# Antibody Fv interface with an Ammoniphilus GAF domain-containing protein

## The starting design

The starting design is an antibody Fv modelled against a GAF domain-containing protein from Ammoniphilus. All structures and effects described here are computed, not measured.

Target: MSMAADIVTLELIAAVHQVTEVDQTTYDHLVHRLQNQVAHFDWVGIYLLDSLNEYDLKASSGDQMPESIARKAILQVPITSSCEEVLGRITVTSKTAIAFDESDYTSLEALAYEIGKKVEQSLKNHQ

Starting design: VH: QVQLVQSGAEVKKPGASVKVSCKASGYTFTDYPINWVRQAPGQGLEWMGLILPQIGSANYAQKLQGRVTMTTDTSTSTAYMELRSLRSDDTAVYYCARRVTPFTLRYWGQGTLVTVSS VL: DIQMTQSPSSLSASVGDRVTITCKASQNLGDYIGWYQQKPGKAPKRLIYSISTLQSGVPSRFSGSGSGTEFTLTISNLQPEDFATYYCQQGLSLPYTFGQGTKLEIK

Backbone model:
């Protein structure tokens, strides 16, 4: 049964709030829940910027992001700090050409914002 | 260094249309939604809608549904808002603004006065 | 739609005063709230986001607080440049809505 992205992301935000730090188990949970619960989310990846300012894939619902030939639509939202600096991104792809709407985008932005707060806190804690 | 520069003031008659442009610079245009907000003389701020340059999807305020179209041209980093079937109560300053998380409007254009005179 | 009820609608104060503007939302916003300052003939300027985070370049005499459905903007040690209209805005759901504004005038 497919769920709306706004409902799934609200549940995932609640899960993010319950952890002190977003660890690998949490990243894996987020990408798999989004892919499994939202029918038009065919691949989900979460990236964080590394020390060289390169995107490093932290978790994905599959091996690699599908090549552009195999996907019809892509949606990306930044993961940001409390100072609005980019820390990473969430990427979602679909095999359906006109797959994403504003609710999908805004829902992922809200999740990315909550992840970013935790990532920033984790960086401060291990300083 | 982020800038939103809007097209100039317009005077229109009732029943006409207006198309306001908003050229963005200093950031990756497709990373952030562009919102449109208007303000009638002496009144507060009214959200009109937003456009997502990344996917071309828009969401409009219900009272404007059917009369407004928001578009973008990613090759020129420009957003457009067209309001049709103008009425005198559409007289307002029209702003474009870049939304950031947590869903506030950090950068604003200078505003475009649209006067609809009967 | 989320209603934003802002009070007072207008306020007279003197340079050096401390003033508080309150915004009540019709539902819990979390931290999806911002505050704006607007001077005549100018675009609004974001002052505060995420309840209490000051926009870069905003003087520390501005502060935000609140939770749930009630939020405040406090301006301490008012300066001549602070006399303007202030708006709160919810970002939780579309349509985004603003308070009706608080006009802060010099006494």

Binder residues are marked HC (heavy chain) or LC (light chain), and unmarked residues belong to the target. Numbering is sequential along each chain and follows no antibody scheme.

The Fv lies along the target helix spanning E102 to K117. CDR-H2 covers the E102 end and nearby L75, Q76 and F100. CDR-H3 crosses the middle at E109, while the light chain meets Y113, E114 and K117. Both chains reach E84 in an adjacent loop.

## CDR-H2 and the surrounding heavy chain contacts

The first variant combines HC I55A and HC S57T. The isoleucine rests against L75, F100 and D101, and the serine hydrogen bonds to the E102 backbone. Predicted binding is much weaker than for the starting design. Threonine keeps the bond, but alanine only grazes F100, so lost hydrophobic packing is the likelier cause.

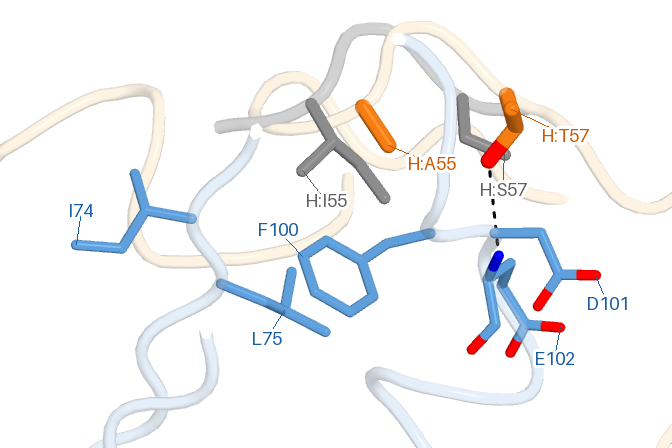
HC S57T and HC I55A near L75, F100, D101 and E102, with old side chains gray, new ones orange and target residues blue. Dashes in these pictures mark polar contacts in a single prediction; the discussion ignores those that don't recur across predictions.

HC Q54N and HC I55L alter the same isoleucine and a glutamine that lies against Q76 and bonds to its backbone. The pair is predicted to be harmful. Asparagine loses Q76, probably because it is too short, while leucine keeps L75 and F100 but gives up D101.

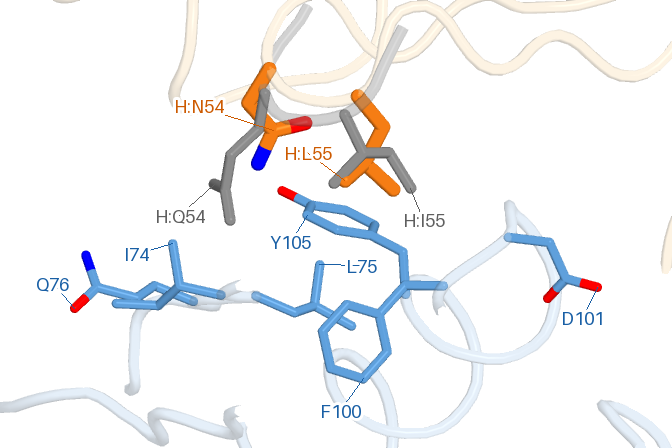
HC I55L and HC Q54N beside L75, Q76, F100 and D101.

HC D31E comes with HC R106Y. The aspartate bonds to Y105 through its backbone, and the arginine forms a salt bridge with E84. This variant is expected to reduce affinity. The backbone bond survives, and the new tyrosine makes no lasting contact, though HC Y107 now bonds to E84. These contacts do not establish which replacement is responsible.

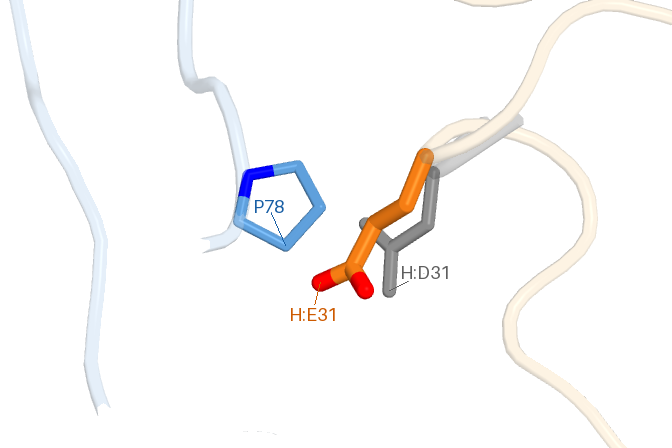
HC D31E near P78.

HC L52E and HC F103Y replace a leucine touching E102 and Y105 and a phenylalanine lying across T106, E109 and A110. Together they are predicted to destabilize the complex greatly. The new glutamate sits near E102 and probably repels it. The tyrosine also sits loosely on the helix, and HC T101 loses its hydrogen bond to T80.

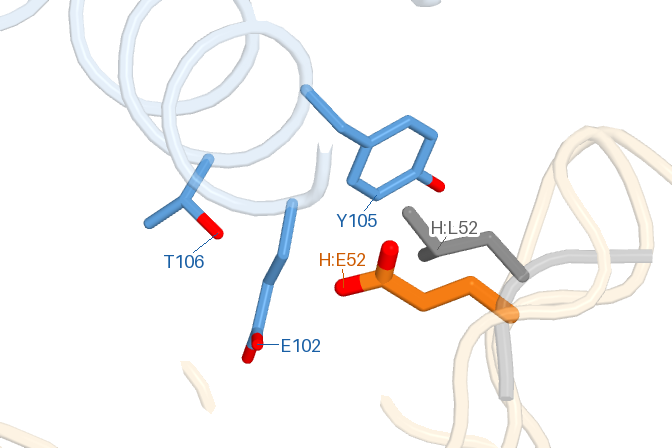
HC L52E beside E102, Y105 and T106.

HC L52F changes only that leucine against E102 and Y105. Predicted binding is weaker. Phenylalanine touches the same residues, so the contacts offer no explanation, although the ring may be too bulky here.

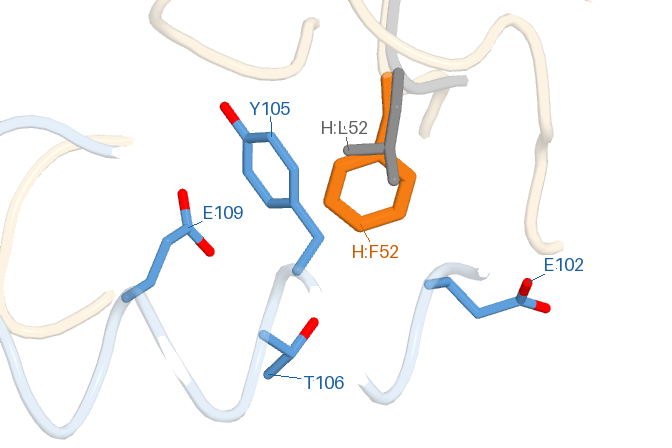
HC L52F with E102, Y105, T106 and E109.

## CDR-H3, CDR-L3 and the target helix

HC R99F and HC T101E replace an arginine paired with E109 and a threonine that bonds to T80 and contacts E109 and Y113. The combination is predicted to be very harmful. The Fv can no longer be placed reliably on the target. Removing a positive charge and adding a negative one plausibly suits this acidic surface poorly.

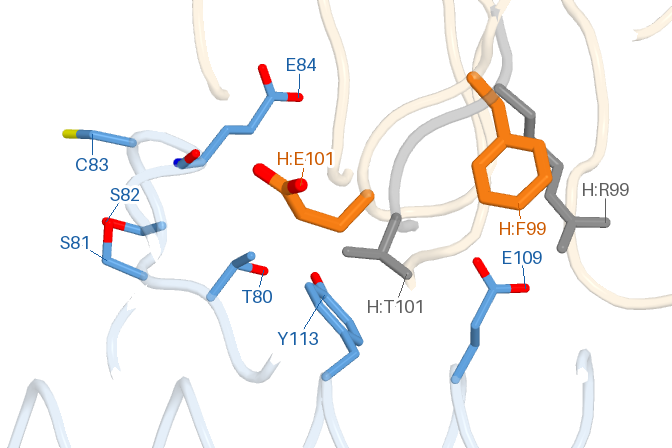
HC T101E and HC R99F, laid onto the earlier design's pose, near T80, E84, E109 and Y113.

HC P33F and HC P102A replace prolines resting on Y105 and Y113, respectively. The variant is expected to reduce affinity sharply. Phenylalanine reaches E102 as well as Y105, while alanine scarcely meets Y113. HC L52 loses E102, and HC T101 switches its bonding from T80 to E84. The large ring may disturb its neighbours, though its effect is not isolated.

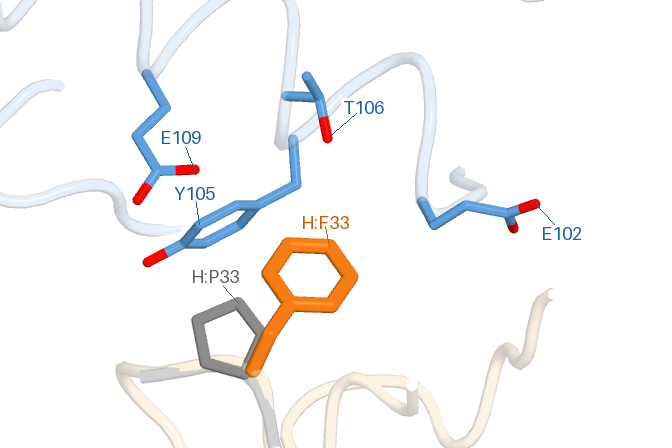
HC P33F beside E102, Y105, T106 and E109.

Another variant joins HC L52V, HC R99Y and HC P102A. The leucine contacts E102 and Y105, the arginine pairs with E109, and the proline touches Y113. The set is predicted to stabilize the complex, and all three are carried forward in the best design so far. Valine and alanine keep the old contacts, while tyrosine lies against E109 and hydrogen bonds to it. Smaller side chains may let the loops settle better, but no single replacement can be credited.

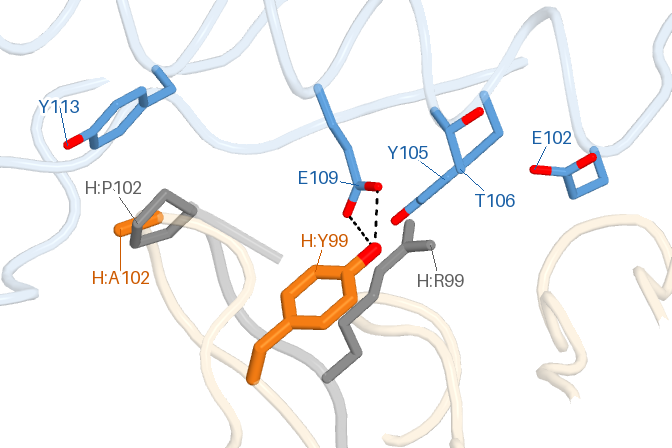
HC R99Y and HC P102A with Y105, T106, E109 and Y113.

HC A102P restores proline where alanine touches Y113, and LC L94Y replaces a leucine that only brushes E102. Against the best design so far, predicted binding is weaker. Proline keeps Y113, and tyrosine contacts E102 and bonds to T106. However, HC T101 and LC Y49 lose their packing against E84, which may outweigh those gains.

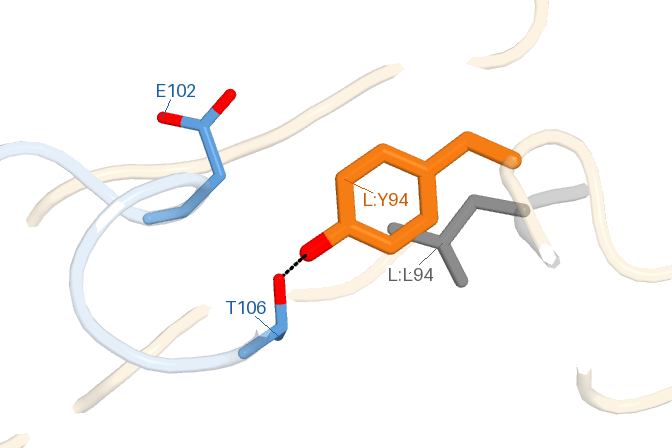
LC L94Y beside E102 and T106.

HC T101S is paired with HC F103R. The threonine bonds to T80 and touches E84 and Y113, while the phenylalanine covers E109 and A110. The pair is predicted to be helpful, and both replacements are kept. Serine bonds to E84 through its backbone and side chain. Arginine forms a salt bridge with E109 and bonds to the T106 backbone. Giving both glutamates polar partners probably makes up for losses at T80, L75 and E114.

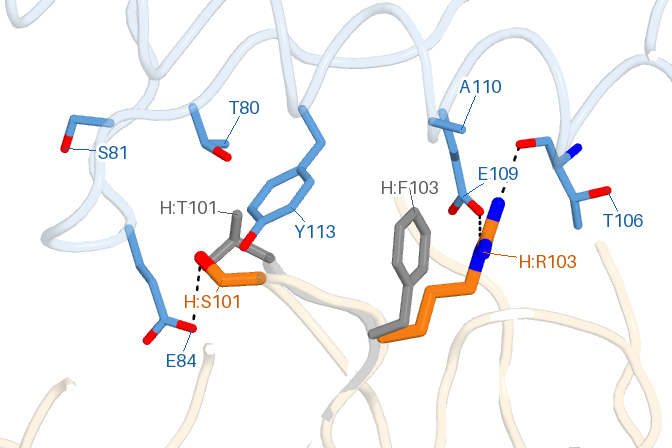
HC T101S and HC F103R among T80, E84, T106, E109 and Y113.

## The light chain contacts

HC S101L, LC D31L and LC Y96R come together. The serine bonds to E84, the aspartate bonds to Y113 and pairs with K117, and the tyrosine just reaches T106. Predicted binding is far weaker, and no dependable binding geometry emerges. Leucines cannot supply the old side chains' polar bonds, a plausible cause, though the arginine may also contribute.

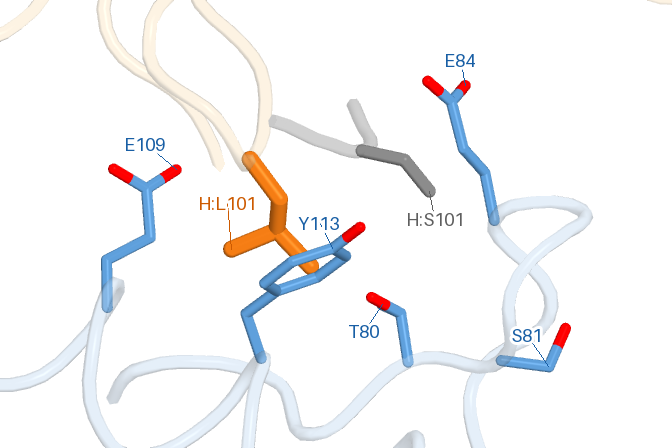
HC S101L near T80, E84, E109 and Y113.

LC Y49W and LC S50Y replace a framework tyrosine, which bonds to the S82 backbone and touches E84, and a serine bonded to Y113. They are predicted to destabilize the complex. Tryptophan preserves the old contacts, but the new tyrosine leans on S82 and K117. Y113 also loses its bond to LC D31 and its contact with HC A102, suggesting that added bulk disrupts this cluster.

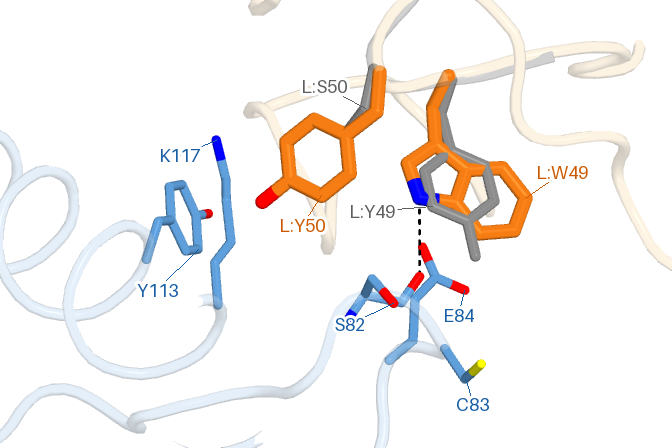
LC Y49W and LC S50Y with S82, E84, Y113 and K117.

LC L94K alone replaces the leucine at the edge of E102. It is expected to enhance affinity and joins the best design so far. Lysine forms a salt bridge with E102 and both touches and hydrogen bonds to T106. Its flexible, positively charged side chain probably engages polar groups that leucine cannot.

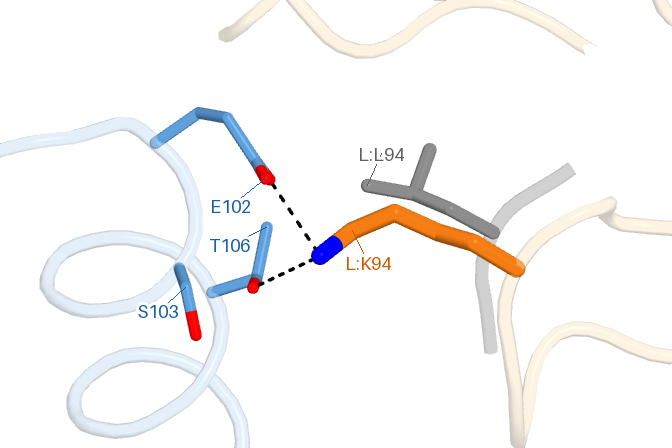
LC L94K beside E102, S103 and T106.

HC A58H, LC D31H and LC K94T change an alanine skimming E102, the aspartate linked to Y113 and K117, and the lysine holding E102 and T106. The trio is predicted to be harmful. HC H58 adds no contact, LC H31 keeps only packing against Y113, and threonine hardly reaches E102. The lost salt bridges are a likely cause, and HC Y99 also lets go of E109.

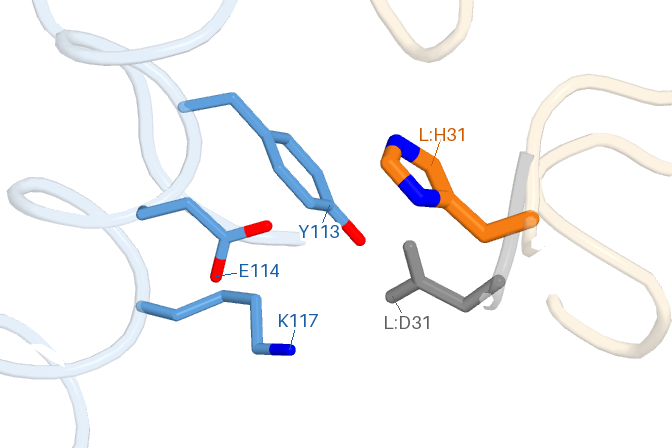
LC D31H near Y113, E114 and K117.

## The heavy chain at the E84 loop and the helix

HC S101Q and HC R103Y replace the serine bonded to E84 and the arginine engaging E109 and T106. Predicted binding is weaker. Glutamine bonds to T80 and the S81 backbone, while tyrosine bonds to the helix backbone and covers E109 and A110. These contacts apparently do not repay the lost E84 hydrogen bonds and E109 salt bridge.

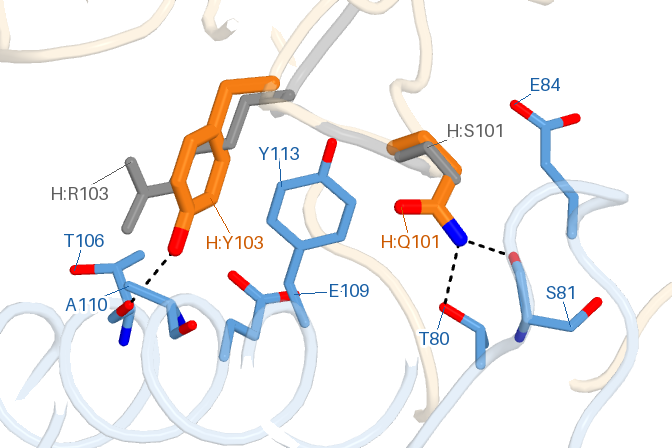
HC S101Q and HC R103Y among T80, S81, E84, T106, E109 and A110.

HC R106G removes an arginine that forms a salt bridge with E84. The replacement is predicted to be harmless but brings no clear gain, so the arginine stays. Glycine has no persistent target contact, and HC V100 picks up T80. The bridge may be dispensable because HC S101 and LC R46 still engage E84.

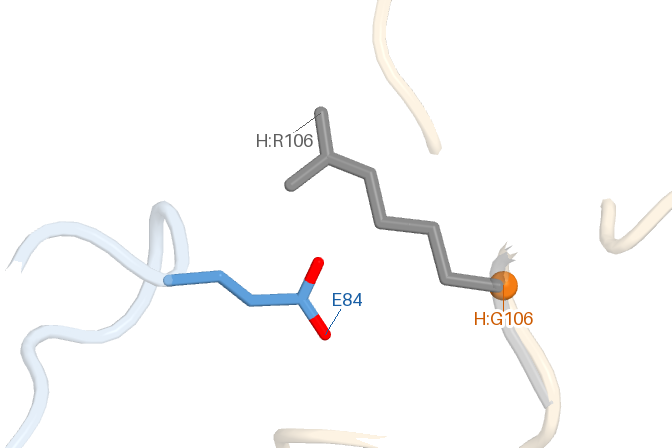
HC R106G beside E84.

HC I55W, HC V100Y and HC R103I replace the isoleucine on L75, F100 and D101, a valine against E84, and the arginine at E109 and T106. The variant is expected to reduce affinity greatly. Its placement is too uncertain to assign contacts. Crowding by the aromatic rings and loss of the positive charge are both possible reasons.

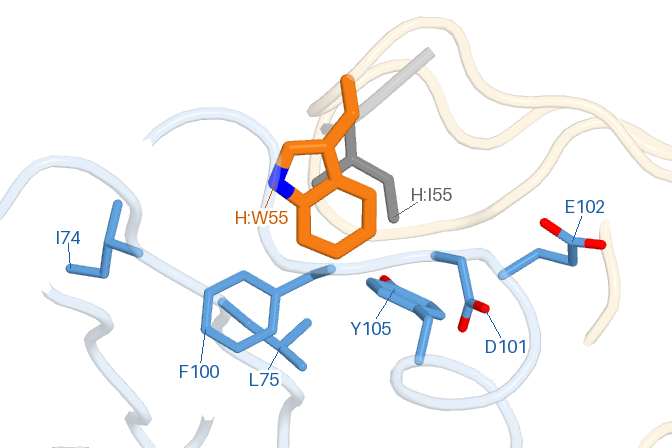
HC I55W near L75, F100, D101 and Y105.

## The final design and what the target wants

The best design overall carries HC L52V, HC R99Y, HC T101S, HC P102A, HC F103R and LC L94K. Its predicted binding is much stronger than that of the starting design, and its interface is modelled with confidence.

Final design: VH: QVQLVQSGAEVKKPGASVKVSCKASGYTFTDYPINWVRQAPGQGLEWMGLIVPQIGSANYAQKLQGRVTMTTDTSTSTAYMELRSLRSDDTAVYYCARYVSARTLRYWGQGTLVTVSS VL: DIQMTQSPSSLSASVGDRVTITCKASQNLGDYIGWYQQKPGKAPKRLIYSISTLQSGVPSRFSGSGSGTEFTLTISNLQPEDFATYYCQQGLSKPYTFGQGTKLEIK

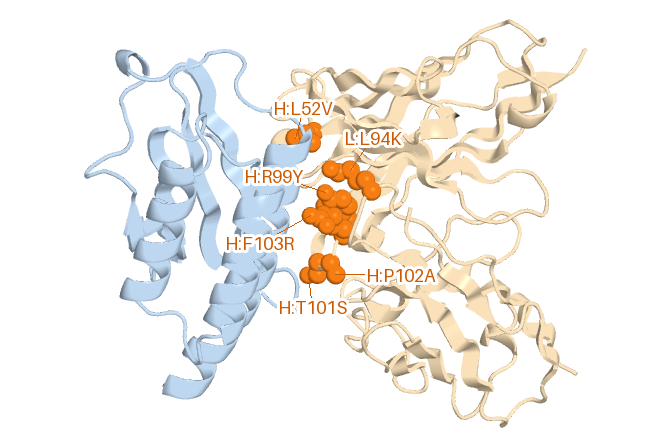
The whole final complex, with the target pale blue, the binder pale orange and side chains that differ from the start as orange spheres.

The predictions favor positive charges and hydrogen bond donors facing the target's glutamates. LC K94 at E102 is the only gain traced to a single replacement. HC Y99 and HC R103 at E109, and the small HC S101 at E84, are favored as parts of combinations. HC R106 appears optional when E84 has these other partners, HC S101 and LC R46.

Elsewhere, the predictions favor compact side chains for packing: HC V52 on E102 and Y105, HC I55 on L75 and F100, HC P33 on Y105, and HC A102 on Y113. They also favor keeping HC Q54 within reach of Q76, and the short, polar LC D31 and LC S50 around Y113.

The clearest thing to avoid is phenylalanine at HC 52. Combined variants also argue against glutamate at HC 52 or HC 101, shrinking HC I55, and large rings at HC 33, HC 55 or LC 50.